Q: The target is the transcriptional regulatory protein TcrA from Bacillota: MEKPFHLQELEARIRSLTRRKFVQNDICLKCGEIKFDTIKREAYAKEEPVPLTRKENGILEYLLINIGRPVSQEELIEHVWDAAADSFSGAIRVHMSSLRKKLKAKLGYDPIQNKVGEGYKIREKSDR

The starting minibinder is: PDEYERIIRLIIILLRFIKEGDKKKQKVWYKEFKEALEKYKDFDGKEELIAIAEALEPIIKQQ

Backbone model:
């Protein structure tokens, strides 16, 4: 009775729910001038594409879903990194630095705060 | 932000990892999705999301 076909049915239900809740089909994550399309996995800053690596997309996506609170390196590794494939703590600082530089280049400011002892937090455009 | 909106975004991310076949991320993000459902008790559409979570659980646990 229950086959892998169930997954396709669940996908259709999830997409239907998404359309009903996002009236303009705007499923992008947003914070100020930053936008991330979670389906296409594409980042934008000031409406211009920001070419990001797979890890950078994952970091940005996770920070955008958690606007308003710091996210630790451990939490980022847990949600973004494949522990079986990747070196852990050292790699995250490199990817974070690259992400912050790319966003800053487009925005003119660094939207990611490093809260010492707590982790990283994306800024909600407090400066305009 | 809307609790319902946040939960929908979590399930979109989870679906991506299911499609990619990333077993560890499926479990991690499924946990996040379930915790959000339990945390936000009274909202429109929660029953449908619970049904989706129940349908996903055996798929994720089999991996």
């Amino acid at each position: 009775m229950e086959k892998p076909f169930h997954l396709q049915e669940l996908e259709a239900r999830i997409r239907s729910l998404t359309r009903r809740k996002f009236v303009q089909n705007d499923i992008c994550l947003k914070c100020g001038e930053i936008k991330f399309d979670t389906i296409k996995r594409e980042a934008y800053a000031k409406e211009e594409p920001v070419p990001l690596t797979r890890k950078e997309n994952g970091i940005l996506e996770y920070l955008l879903i958690n606007i308003g609170r710091p996210v630790s390196q451990e939490e980022l590794i847990e949600h973004v990194w494949d522990a079986a494939a990747d070196s852990f703590s050292g790699a995250i600082r490199v990817h974070m630095s690259s992400l912050r530089k790319k966003l800053k280049a487009k925005l003119g400011y660094d939207p990611i705060q490093n809260k010492v002892g707590e982790g990283y937090k994306i800024r909600e455009k407090s400066d305009r | 932000p809307d609790e319902y909106e946040r939960i929908i975004r979590l399930i979109i991310i989870l679906l991506r990892f299911i499609k990619e076949g990333d077993k560890k991320k499926q479990k991690v993000w499924y946990k996040e999705f379930k915790e959000a459902l339990e945390k936000y008790k009274d909202f429109d559409g929660k029953e449908e999301l619970i049904a989706i979570a129940e349908a996903l659980e055996p798929i994720i646990k089999q991996q």

What is the site like?

A: It combines hydrophobic target residues, including Leu10, Ile14, Leu17 and Ile65, with charged ones and a helix running into a loop at Glu78 to Asp82. All structures and binding outcomes here are computed, and none has been checked by experiment.

Q: The starting design has no reliable pose, so its Lys24 and Lys25, in helix 2, have no assignable contacts. How is binding affected by K24R with K25R?

A: Positively, the predictions say, and both changes carry forward. Arg24 hydrogen-bonds to the backbone of target Glu78 and Trp81, and Arg25 to that of Val80. Arginine's broad, donor-rich tip may suit this stretch of backbone.

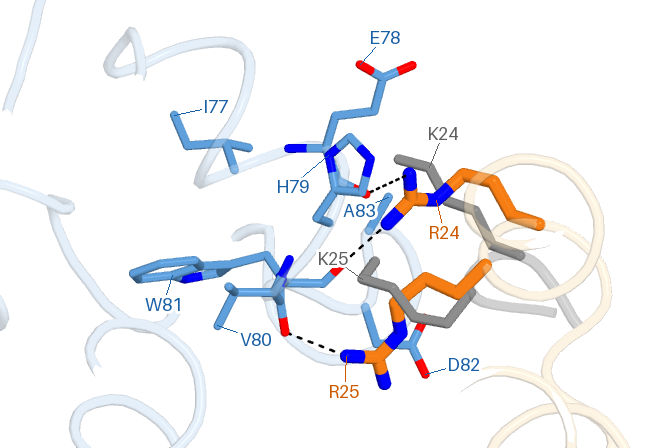
K24R and K25R beside target Ile77 to Ala83, with old side chains gray, new ones orange and target residues blue. Dashes in these pictures mark polar contacts in a single prediction; the description keeps to bonds found in a majority of the models.

Q: Binder Val28 rests against target Glu78 and His79, while binder Glu48 touches target Leu17 and pairs with Arg20. Would one expect the variant with V28S and E48W to bind less well than the best design so far?

A: Yes, weaker binding is predicted, with no dependable pose. Lost packing or the lost salt bridge could be responsible.

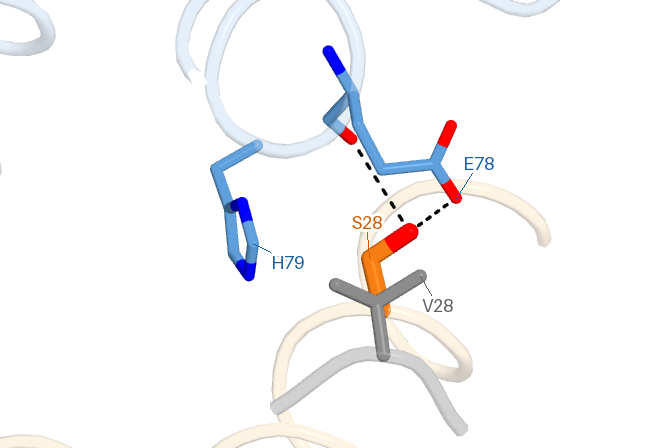
V28S beside target Glu78 and His79.

Q: Binder Ile52, in helix 3, contacts target Ile14. Is I52L likely to harm binding?

A: Yes, it is predicted to, and the pose becomes uncertain. Leucine is similarly hydrophobic, so its different branching may fit poorly.

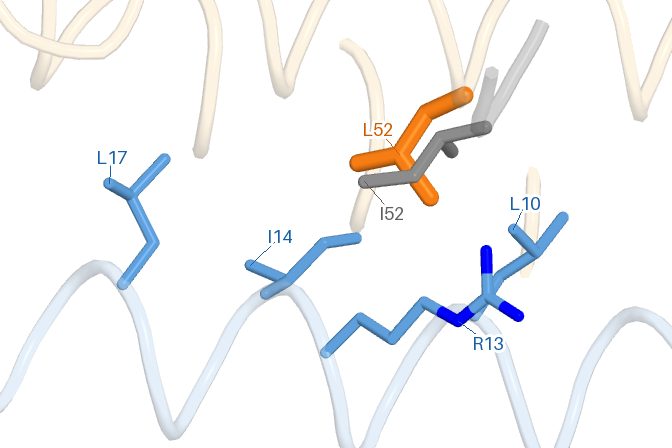
I52L with target Leu10, Arg13, Ile14 and Leu17.

Q: Binder Arg24 and Arg25 hold the target backbone around Val80. Give me a call on R24K with R25Y: keep, cut or indifferent?

A: Cut; predicted binding worsens, and no clear pose emerges. Removing both arginines probably disrupts those hydrogen bonds.

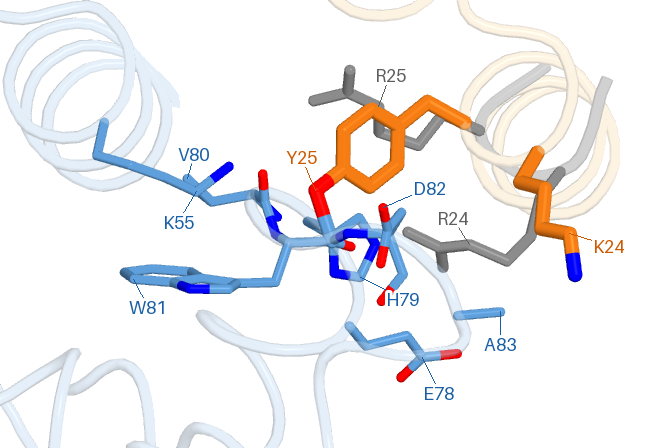
R24K and R25Y near target Glu78 to Ala83.

Q: Binder Ile8, in helix 1, touches target Leu17, Thr18, Lys21 and Phe22; binder Ala51 has no consistent partner. Could I8V with A51N cost some grip?

A: Yes, the modeled grip loosens. Without a trustworthy pose, contacts cannot show which change is responsible.

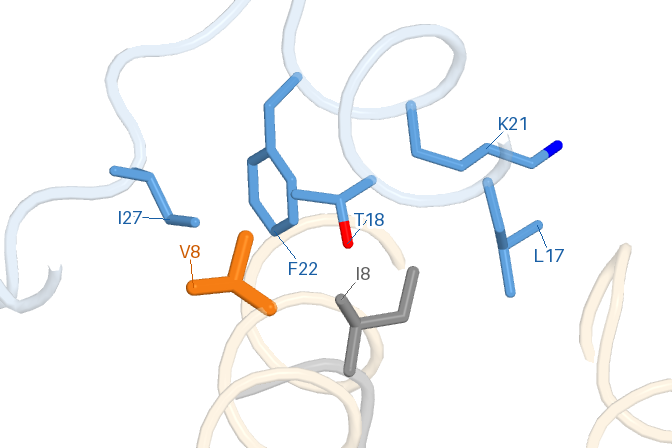
I8V, overlaid on the earlier pose, near target Leu17, Thr18, Lys21 and Phe22.

Q: Binder Ile13 lies against target Glu61, while binder Phe17 makes no steady contact. How do I13L and F17Q affect binding?

A: Negatively in the prediction, leaving the placement unresolved. Phe17 might support the binder's own fold, but its effect isn't isolated.

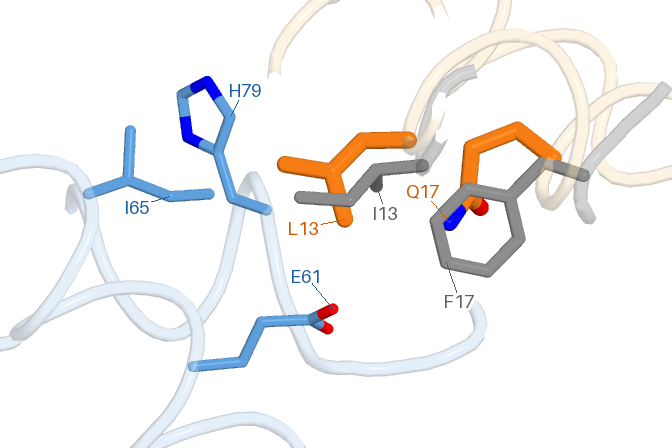
I13L and F17Q with target Glu61, Ile65 and His79.

Q: Binder Glu48 meets target Leu17 and Arg20, and binder Leu56 meets target Leu10. Is weaker binding predicted for E48D with L56F?

A: No, comparable binding is expected, and neither is adopted. Both replacements keep those partners, plausibly because charge and hydrophobicity are preserved, though some packing disappears elsewhere.

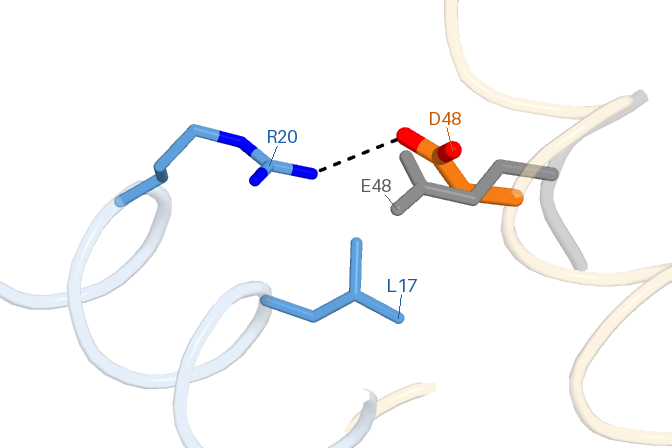
E48D beside target Leu17 and Arg20.

Q: Binder Ile13 touches target Glu61; binder Glu32 touches target His79 and sits near the like-charged Glu75. Is I13E with E32D likely to be harmful?

A: No, it is predicted to be neutral and is set aside. Asp32 hydrogen-bonds to target His79, while Glu13 pairs with target Arg41 but lies near Glu61. Gains and repulsion may cancel.

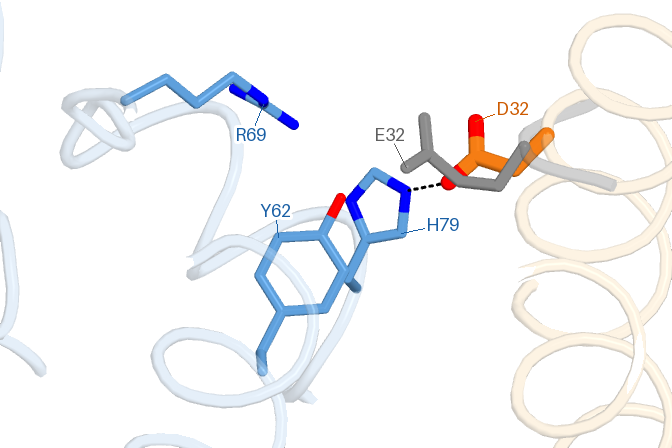
E32D with target Tyr62, Arg69 and His79.

Q: Binder Leu49, in helix 3, only grazes target Leu17. What's the call on L49R?

A: Cut; computed binding worsens and the pose is unsettled. So faint a contact hardly explains that, though a charge here might disturb the binder's helix packing.

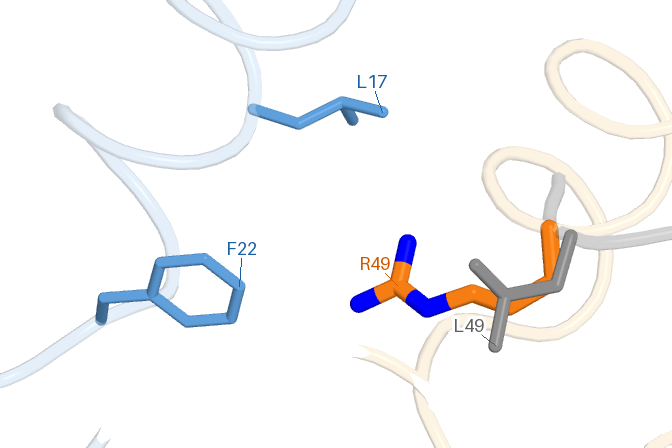
L49R near target Leu17 and Phe22.

Q: Binder Tyr4, early in helix 1, leans on target Lys21. Could Y4K cost some grip?

A: Yes, the predicted grip loosens, with no convincing pose. Trading an aromatic ring for a positive charge beside a lysine may be unfavorable.

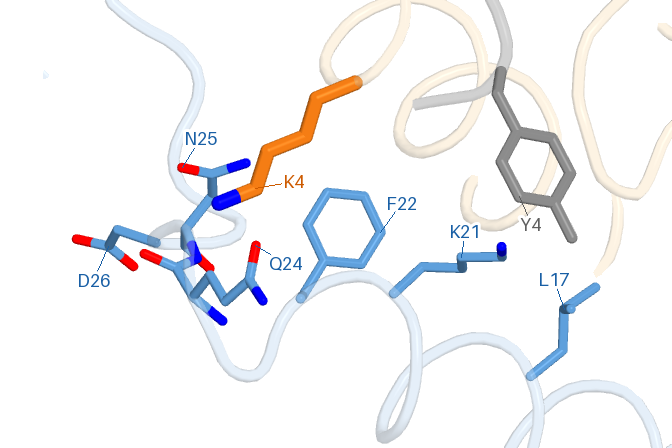
Y4K, overlaid on the earlier pose, near target Leu17, Lys21 and Phe22.

Q: Binder Ala55, in helix 3, touches target Leu10. How is binding affected by A55Y?

A: It isn't, really, in the prediction, so alanine stays. Tyrosine still meets target Leu10, as binder Leu15 now does, but contacts lost elsewhere in helix 1 may offset that.

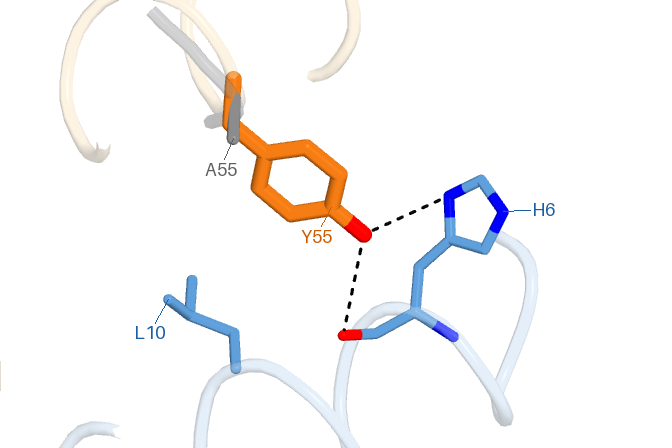
A55Y beside target His6 and Leu10.

Q: Binder Ile52 sits against target Ile14. Would the I52A variant be expected to bind less well than the best design so far?

A: No, similar binding is predicted, and isoleucine stays. Alanine only brushes target Ile14 and Leu17, which suggests that bulk is dispensable here and leucine's problem is shape.

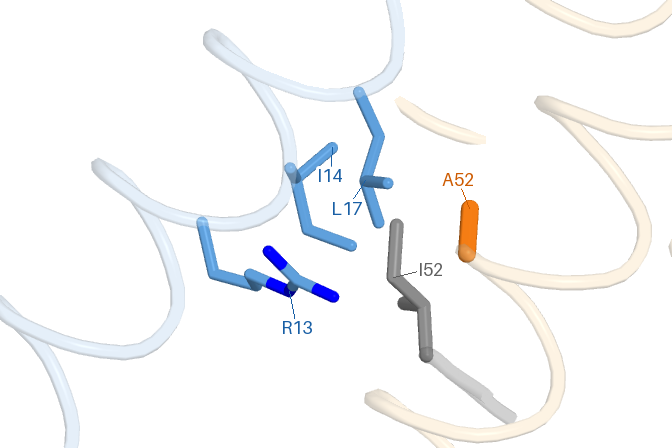
I52A with target Arg13, Ile14 and Leu17.

Q: Binder Tyr4 contacts target Lys21, and binder Arg25 lies along target Val80 to Asp82. Is Y4E with R25K likely to hurt?

A: Yes, harm is predicted, and no firm pose remains. Once again a step that replaces Tyr4 fares worse, hinting that its ring matters, although this one also alters position 25.

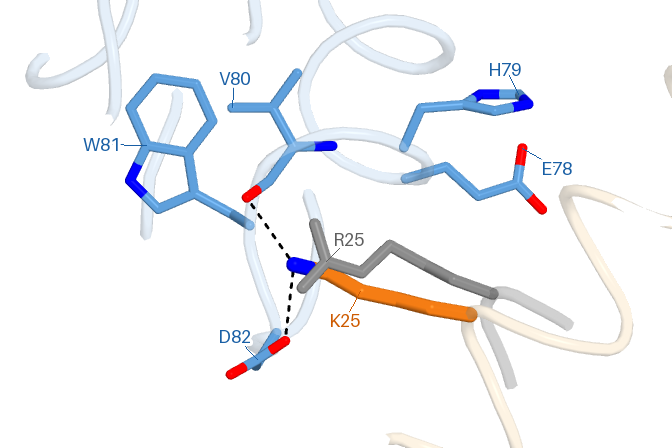
R25K beside target Glu78 to Asp82.

Q: Binder Arg25 bonds to the backbone of target Val80, and binder Glu32 touches target His79 near Glu75. Keep, cut or indifferent on R25K with E32D?

A: Keep; predicted binding improves, making this the best design so far. Lys25 retains the backbone bond, while Asp32 hydrogen-bonds to target His79 and no longer sits close to Glu75. The shorter acid may fit better, but neither change has appeared alone, so the credit belongs to the pair.

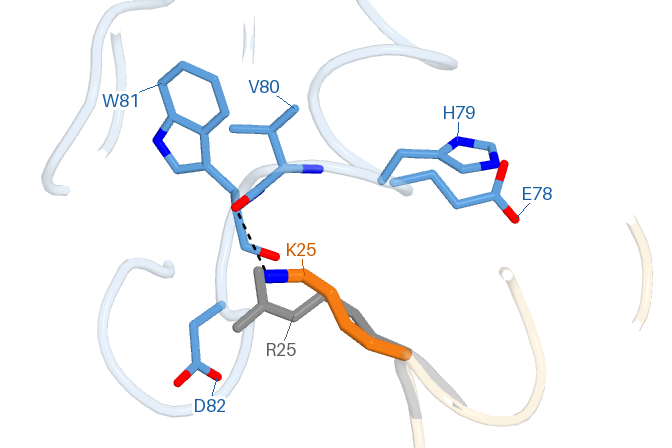
R25K beside target Glu78 to Asp82.

Q: Binder Arg9, in helix 1, hydrogen-bonds to the backbone of target Ile27 and Cys28 and touches Leu29. Could R9A cost some grip?

A: No, the modeled grip tightens greatly, and the change carries forward. Ala9 still touches target Leu29, binder Pro1 gains target Leu29 and Ile67, and binder Leu10 gains target Ile65. A small side chain may let the helix settle onto this hydrophobic surface, outweighing the lost hydrogen bonds.

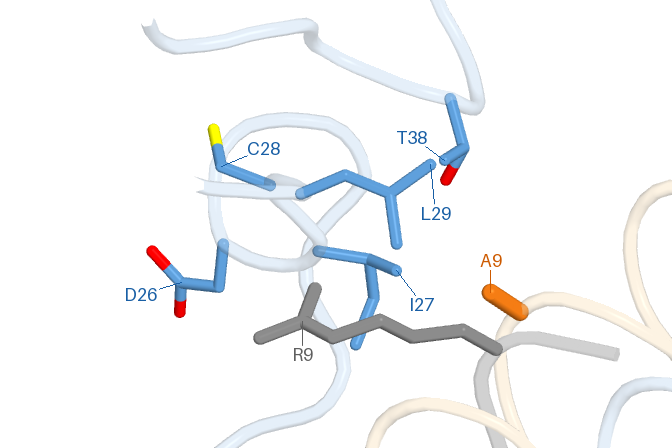
R9A with target Asp26 to Leu29 and Thr38.

Q: Binder Ile13 now contacts target Glu61 and Ile65. How does I13N affect binding?

A: Hardly at all, by prediction, so isoleucine remains. Asn13 hydrogen-bonds to target Glu61 but gives up Ile65, and binder Arg16 loses its bond to target Thr38. With some new packing nearby, it looks like an even trade.

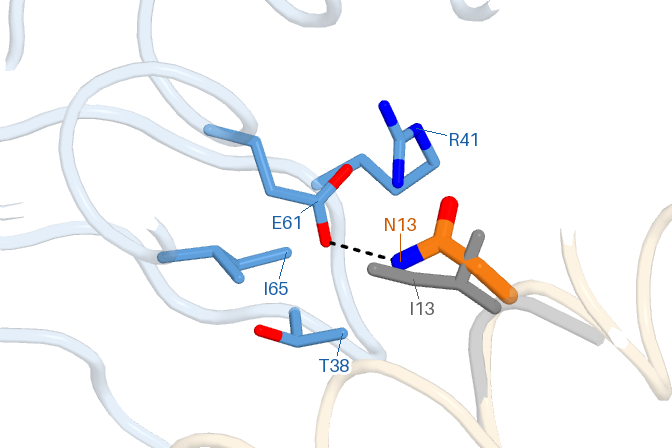
I13N with target Thr38, Arg41, Glu61 and Ile65.

Q: Binder Ile8 now just skims target Thr18 and Ile27, while binder Glu48 touches target Leu17 and pairs with Arg13. Would one anticipate a drop in predicted binding from I8E with E48N?

A: No, comparable binding is expected, and neither is retained. Glu8 skims target Thr18, and Asn48 hydrogen-bonds to the backbone of target Leu17. Added packing by binder Ile52 and Ile59 may compensate for lost salt bridges.

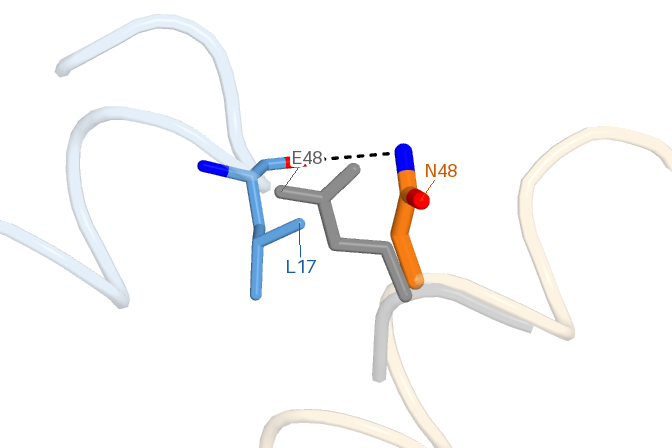
E48N beside target Leu17, with the old binder overlaid on the new pose.

Q: Which design comes out best overall?

A: The one carrying R9A, K24R and E32D, with position 25 back to lysine. It has a confidently modeled interface and is predicted to bind far better than the start: PDEYERIIALIIILLRFIKEGDKRKQKVWYKDFKEALEKYKDFDGKEELIAIAEALEPIIKQQ

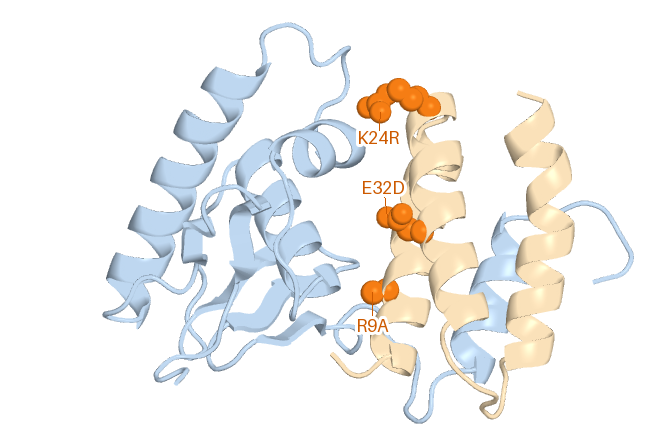
The final complex, with the target pale blue, the binder pale orange and side chains that differ from the start as orange spheres.

Q: What does this target want from a binder?

A: The predictions favor hydrophobic packing flanked by polar anchors. In helix 1, that means a small Ala9 against target Leu29, with binder Leu10 and Ile13 on target Ile65, though position 13 tolerates polar replacements. Binder Arg16, Lys19 and Glu20 form modeled salt bridges with target Glu61, Glu11 and Arg54, respectively, but no step probes them.

In helix 2, the predictions favor Arg24 and Lys25 bonding to the target backbone at Glu78, Val80 and Trp81, together with binder Val28 and a short acid, Asp32, at target His79. Helix 3 supplies nonpolar side chains for target Phe5, Leu10 and Leu17, with no evident gain from larger rings at binder positions 55 or 56.

They disfavor arginine at binder positions 9 and 49, leucine at 52, and a charged residue in place of Tyr4. V28S with E48W, R24K with R25Y, I8V with A51N, and I13L with F17Q are also disfavored, though the evidence covers them only as pairs.